User: A phenylalanine near the end of the target, an antitoxin VbhA domain-containing protein from Hyphomicrobiales, sits among the side chains of a nanobody binder. Here are both chains, numbered sequentially rather than by an antibody scheme.

Target: MDQDRPDRSPKAIAKRQKAADQARAANIRAGYTHDPFLEEVTARYVAGEISREEMQDLLIRKFSRT

Starting nanobody: QVQLVESGGGLVQAGGSLRLSCAASGRTSNIYIMGWFRQAPGKEREIVGAIIWSNGKTYYADSVRGRVTISRDYAQNTVYLQMNSLKPEDTAVYYCAALVVYPSGDGALLGSKIYWGQGTQVTVSS

Predicted complex (target, then binder):
Amino acid sequence: MDQDRPDRSPKAIAKRQKAADQARAANIRAGYTHDPFLEEVTARYVAGEISREEMQDLLIRKFSRT
Amino acid sequence: QVQLVESGGGLVQAGGSLRLSCAASGRTSNIYIMGWFRQAPGKEREIVGAIIWSNGKTYYADSVRGRVTISRDYAQNTVYLQMNSLKPEDTAVYYCAALVVYPSGDGALLGSKIYWGQGTQVTVSS
Repeated sequence: MDQDRPDRSPKAIAKRQKAADQARAANIRAGYTHDPFLEEVTARYVAGEISREEMQDLLIRKFSRT
Repeated sequence: QVQLVESGGGLVQAGGSLRLSCAASGRTSNIYIMGWFRQAPGKEREIVGAIIWSNGKTYYADSVRGRVTISRDYAQNTVYLQMNSLKPEDTAVYYCAALVVYPSGDGALLGSKIYWGQGTQVTVSS
């Protein structure tokens, strides 16, 4: 489960990138804060470089520094 | 919108125990992490610990490791902080916080917001 990384084909990556771009714009309009750490985590997930569990660990580290 | 309400703070003798509760209400479906922070007078706010909402995995700051336990009631959107062996140094305002995430359609975590409770005072007397 924690090793179920996203499909890394160019087509799958492009699809995730498009969805990420659209969601970012909507989140900003809704007043949600983006930050460079979440952008980096998102880029790695879009590329298929990290798993869901790896994202969770990164997010808990960020939360702890709030 | 998420609202957080802490309860359970108060005055306790050193060596004693105290249990804090934090109930989340409103649009709670995107809560990803809930946790506890504290701030003593003249000091920076620090994490106490956190819990991943979906699976219950917990994390604790070194300063409290072994003395606190975070647990959750998933159905009631409530997180608890059980504190044992309390010391005067634990005196602080304790804050509940919730990290809400807004994923893309493919599950990437793109947007976030942190909601805070108003805080509850814990005072540990010698």

How do they meet?

Expert: That phenylalanine, F63, lies against binder I33, F37, I47, A50, A97 and L99, while the CDR3 loop reaches across the target's helices. All structures and effects here come from computation, not experiment. Each design is compared with the parent sequence, the best so far.

User: What does P103→Y + D106→L do in the binder's CDR3?

Expert: It is predicted to be neutral. Y103 only grazes target A23. L106 keeps the aspartate's contacts with target R16 and Y45 and adds K15 and A19, but binder G107 loses its backbone hydrogen bond to R52, perhaps offsetting the gain.

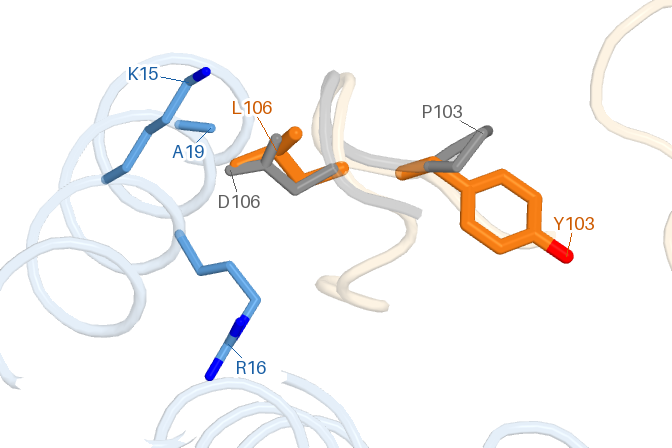
P103→Y + D106→L near target K15, R16 and A19, with old side chains gray, new ones orange and target residues blue. Only one of the repeated predictions is pictured each time, with dashes for its possible hydrogen bonds; the text counts only contacts that most of the models share.

User: And D106→L alone?

Expert: The prediction is again neutral. Leucine merely brushes target Y45 and R52, and the backbone bonds to both disappear, so they seem dispensable.

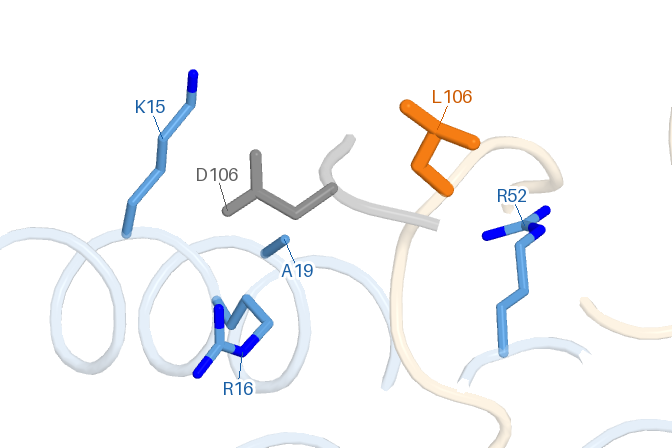
D106→L near target K15, R16, A19 and R52.

User: What about A50→V + S104→G + G107→R?

Expert: That is predicted to be deleterious. In CDR2, V50 still touches target F63, but G104 gives up target A19, and R107 lies against target R52 instead of bonding to it. Binder K57 also loses its salt bridge to target D57. Adjacent positive charges may hurt, though no change is isolated.

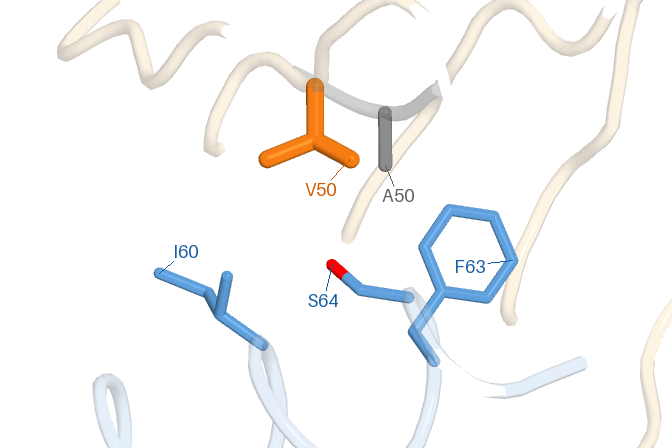
A50→V near target I60, F63 and S64.

User: How does Y32→D + S104→Y + G111→Q fare?

Expert: The predicted effect is deleterious. No reliable binding arrangement emerges, so the new contacts are unknown. In CDR1, binder Y32 originally covers target Q56 and L59, and replacing a ring with a charge beside leucine is one possible cause.

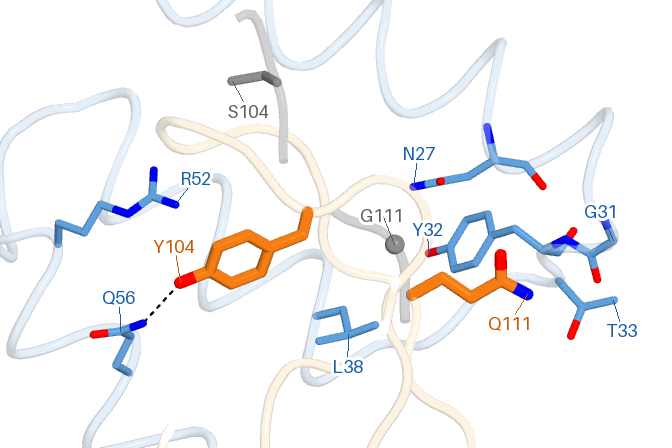
G111→Q and S104→Y near target N27, L38, R52 and Q56.

User: And G35→R + I114→S?

Expert: This pair is predicted to be strongly deleterious, and the complex cannot be modelled with confidence. In the parent sequence, G35 skims target F63 and I114 touches T66. Arginine may not fit where glycine sits, but the serine could contribute too.

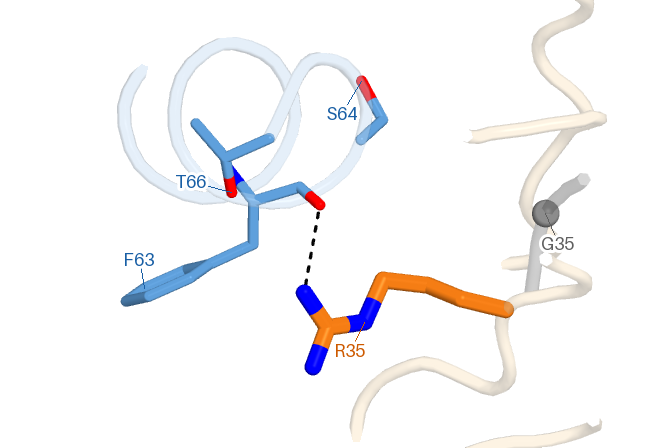
G35→R near target F63, S64 and T66.

User: What happens with Y59→V + K113→Y?

Expert: It is predicted to be deleterious. Y113 keeps contact with target Y32 and adds a hydrogen bond to the G31 backbone. In CDR2, V59 still meets target I60 but lacks the hydroxyl that bonds to D57. That loss, with binder D106's bond to target Y45, may outweigh the gain.

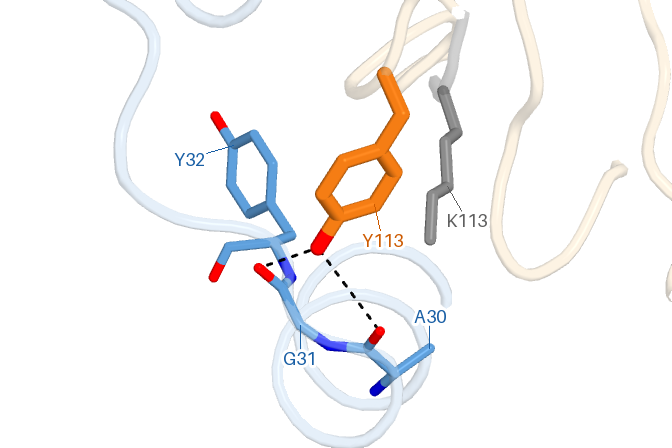
K113→Y near target A30, G31 and Y32.

User: What about P103→S + A108→I + L109→P?

Expert: Together they are predicted to be neutral. S103 hardly reaches the target, while I108 extends from target Y45 to R16 and T42. P109 preserves leucine's contacts with target M55 and L59 and its backbone bond to T42. Binder D106 loses its hold on R16 and Y45, possibly cancelling any gain.

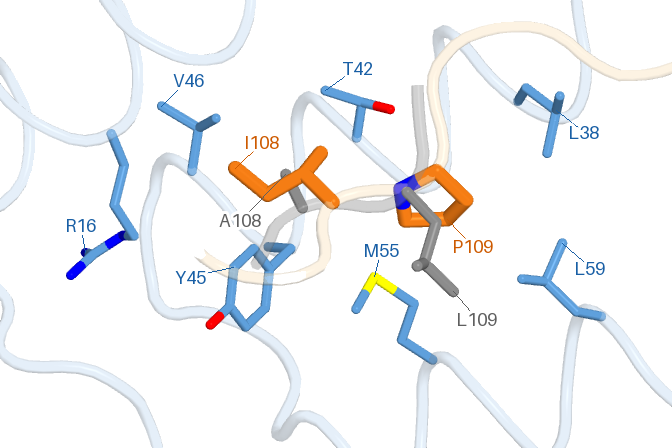
A108→I and L109→P near target R16, T42, Y45, M55 and L59.

User: And D106→L + A108→V?

Expert: This design is predicted to be beneficial and becomes the parent sequence. L106 only skims target V46, while V108 moves from target Y45 to E39, A43 and V46. Binder V100, V101 and Y102 gain contacts too. Since D106→L alone is neutral, valine's added nonpolar surface probably matters, perhaps together with the leucine.

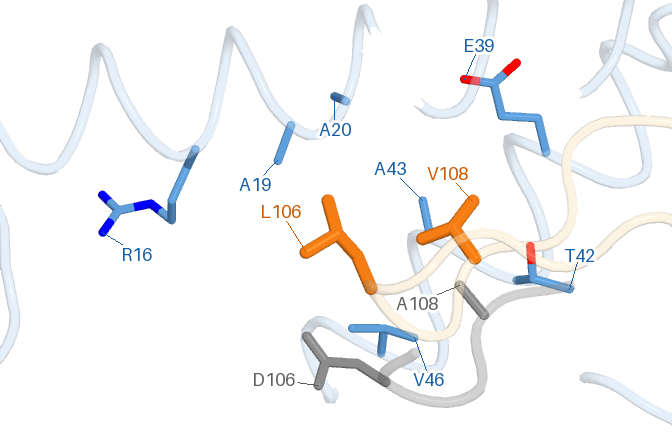
D106→L + A108→V near target R16, E39, A43 and V46.

User: What does Y32→F + P103→Y + S112→H do?

Expert: The prediction is beneficial, and all three carry forward. The binder shifts, and F32 spreads from target L59 to Q56 and I60. Y103 meets target R52 and M55, where proline has no lasting contact. Like serine, H112 bonds to target D35, but it also lies against target F37, L38, L59 and K62. These rings plausibly cover more nonpolar surface, though their separate shares are unknown.

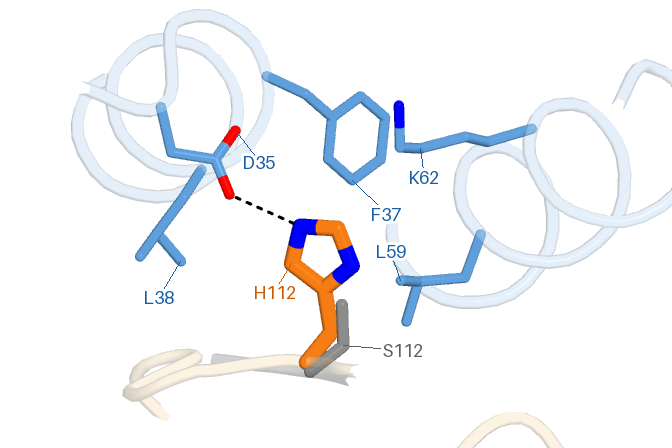
S112→H near target D35, F37, L38, L59 and K62, with the old binder superimposed on the new pose.

User: What about I33→V in CDR1?

Expert: It is predicted to be neutral. The shorter side chain lets go of target I60 but keeps F63, which apparently suffices.

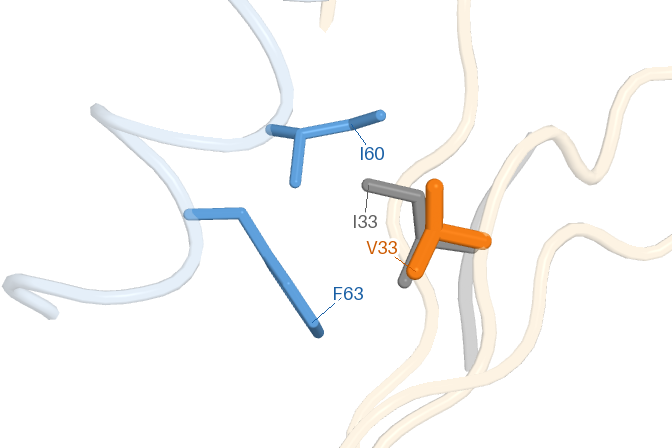
I33→V near target I60 and F63.

User: And L110→T?

Expert: This change is predicted to be beneficial and joins the parent sequence. Both residues touch target A23 and bond to N27 through their backbone, so the contacts leave the gain unexplained. A smaller, more polar side chain may simply sit more comfortably here.

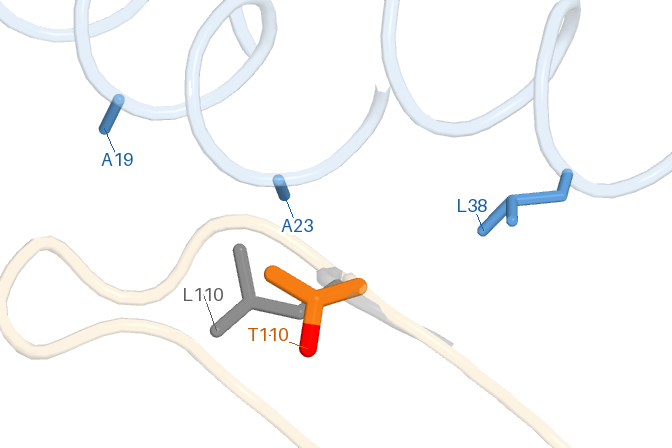
L110→T near target A19, A23 and L38.

User: How does L109→F fare?

Expert: The predicted effect is strongly deleterious. Phenylalanine retains leucine's contacts with target L38, V41, M55 and L59 and the backbone bond to T42, and even adds target F37. No contact loss explains this, but the rigid ring may crowd a pocket that accommodates leucine or, in an earlier design, proline.

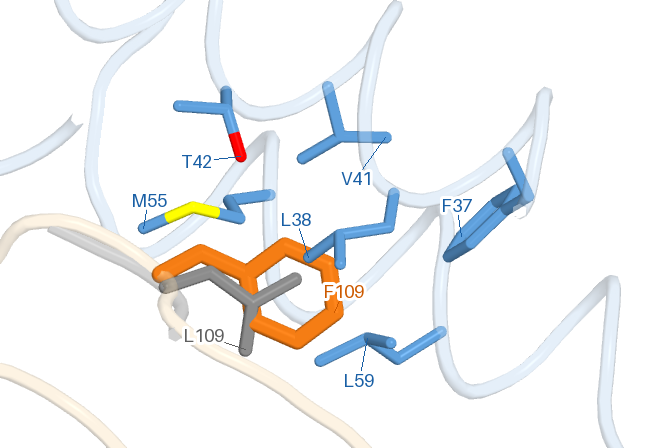
L109→F near target F37, L38, V41, T42, M55 and L59.

User: And S29→G?

Expert: A neutral result is predicted. Neither residue makes lasting target contact from this CDR1 position.

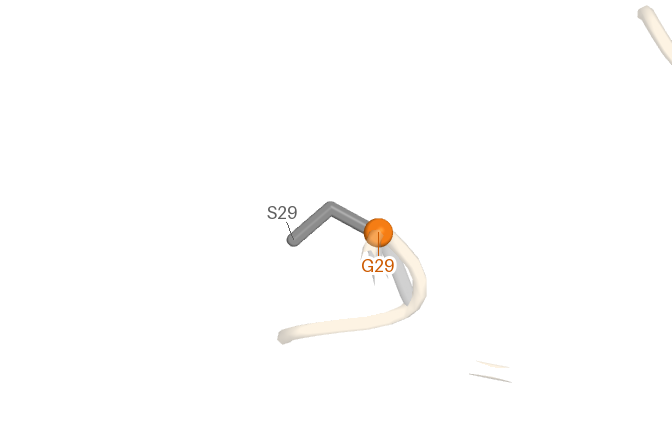
S29→G, with no target residue close enough to draw.

User: What about Y103→F + T110→I?

Expert: The pair is predicted to be deleterious. F103 keeps target M55 but loses R52, and binder L109 slips off target L59. I110 makes the same contacts as threonine. Each change removes a hydroxyl, and either could be responsible.

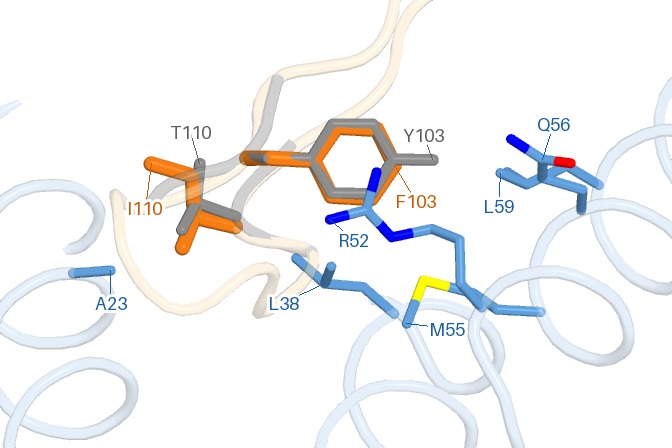
Y103→F + T110→I near target A23, R52 and M55.

User: Does I33→V behave differently with T110 present?

Expert: It is still predicted to be neutral. Valine again keeps target F63 and gives up I60.

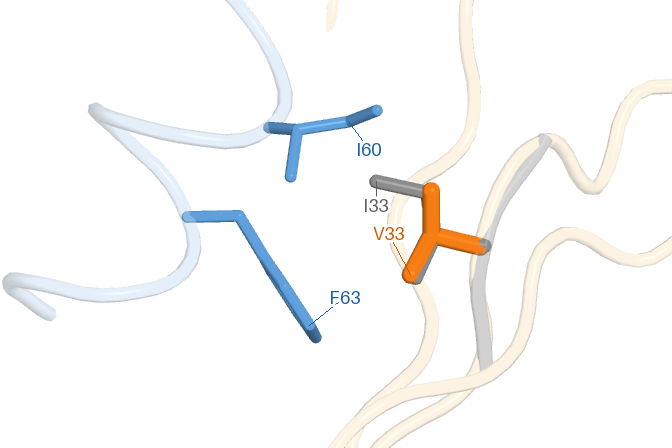
I33→V beside target I60 and F63.

User: What does A97→P + Y103→R + T110→S do?

Expert: That is predicted to be strongly deleterious. P97 still touches target F63, and S110 keeps threonine's contacts while adding a hydrogen bond to N27. R103, however, loses target R52 and M55. Repulsion from R52 or backbone strain from proline could explain the drop, but neither is isolated.

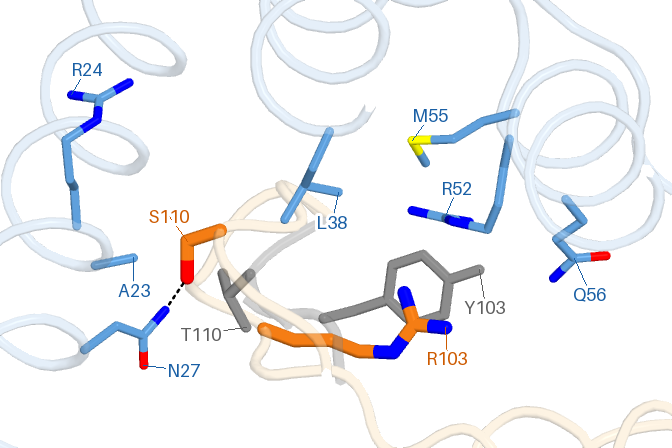
Y103→R and T110→S near target A23, N27, R52 and M55.

User: And I33→V + G105→D + I114→D?

Expert: The combination is predicted to be beneficial and is kept. V33 holds target F63, D105 has no steady partner, like the glycine it replaces, and D114 retains only a faint version of isoleucine's contacts with target F63 and T66. Because I33→V alone is neutral, one or both aspartates probably help, though the contacts do not show how.

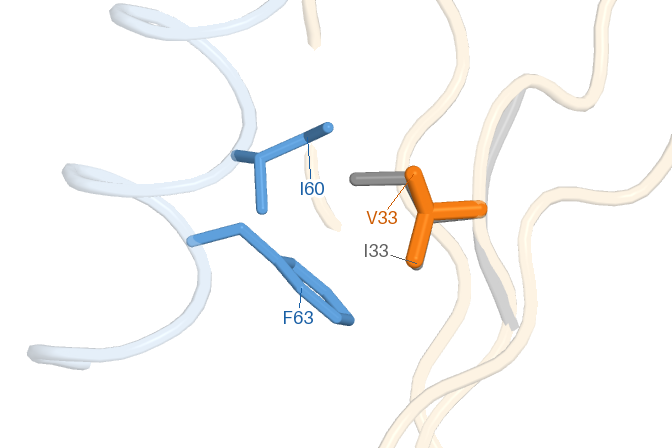
I33→V next to target I60 and F63.

User: Which design is best overall?

Expert: That last one, predicted to be far better than the start, with a confidently modelled interface. It carries Y32→F + I33→V + P103→Y + G105→D + D106→L + A108→V + L110→T + S112→H + I114→D.

Final nanobody: QVQLVESGGGLVQAGGSLRLSCAASGRTSNIFVMGWFRQAPGKEREIVGAIIWSNGKTYYADSVRGRVTISRDYAQNTVYLQMNSLKPEDTAVYYCAALVVYYSDLGVLTGHKDYWGQGTQVTVSS

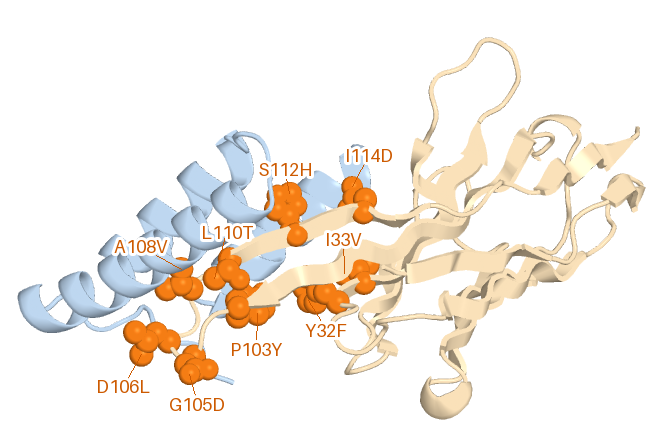
The final complex, with the target pale blue, the binder pale orange and changed side chains as orange spheres.

User: What does this target want from a binder?

Expert: The predictions favor nonpolar cover for target F63, L59 and I60, supplied by binder F32, V33, F37, I52, A97, L99 and V101. Position 33 accepts isoleucine or valine.

In CDR3, they favor leucine at 109 against target L38, V41 and L59, and threonine at 110 beside A23, with their backbones bonded to T42 and N27. Though introduced in combinations, the best design also uses valine at 108 by target Y45 and V46, tyrosine at 103 over R52 and M55, and histidine at 112 bonded to D35.

The clearest thing to avoid is phenylalanine at 109. Less certainly, the predictions disfavor arginine at 35, 103 or 107, aspartate at 32 and proline at 97, all seen only alongside other changes. Extra contacts alone do not guarantee a better prediction.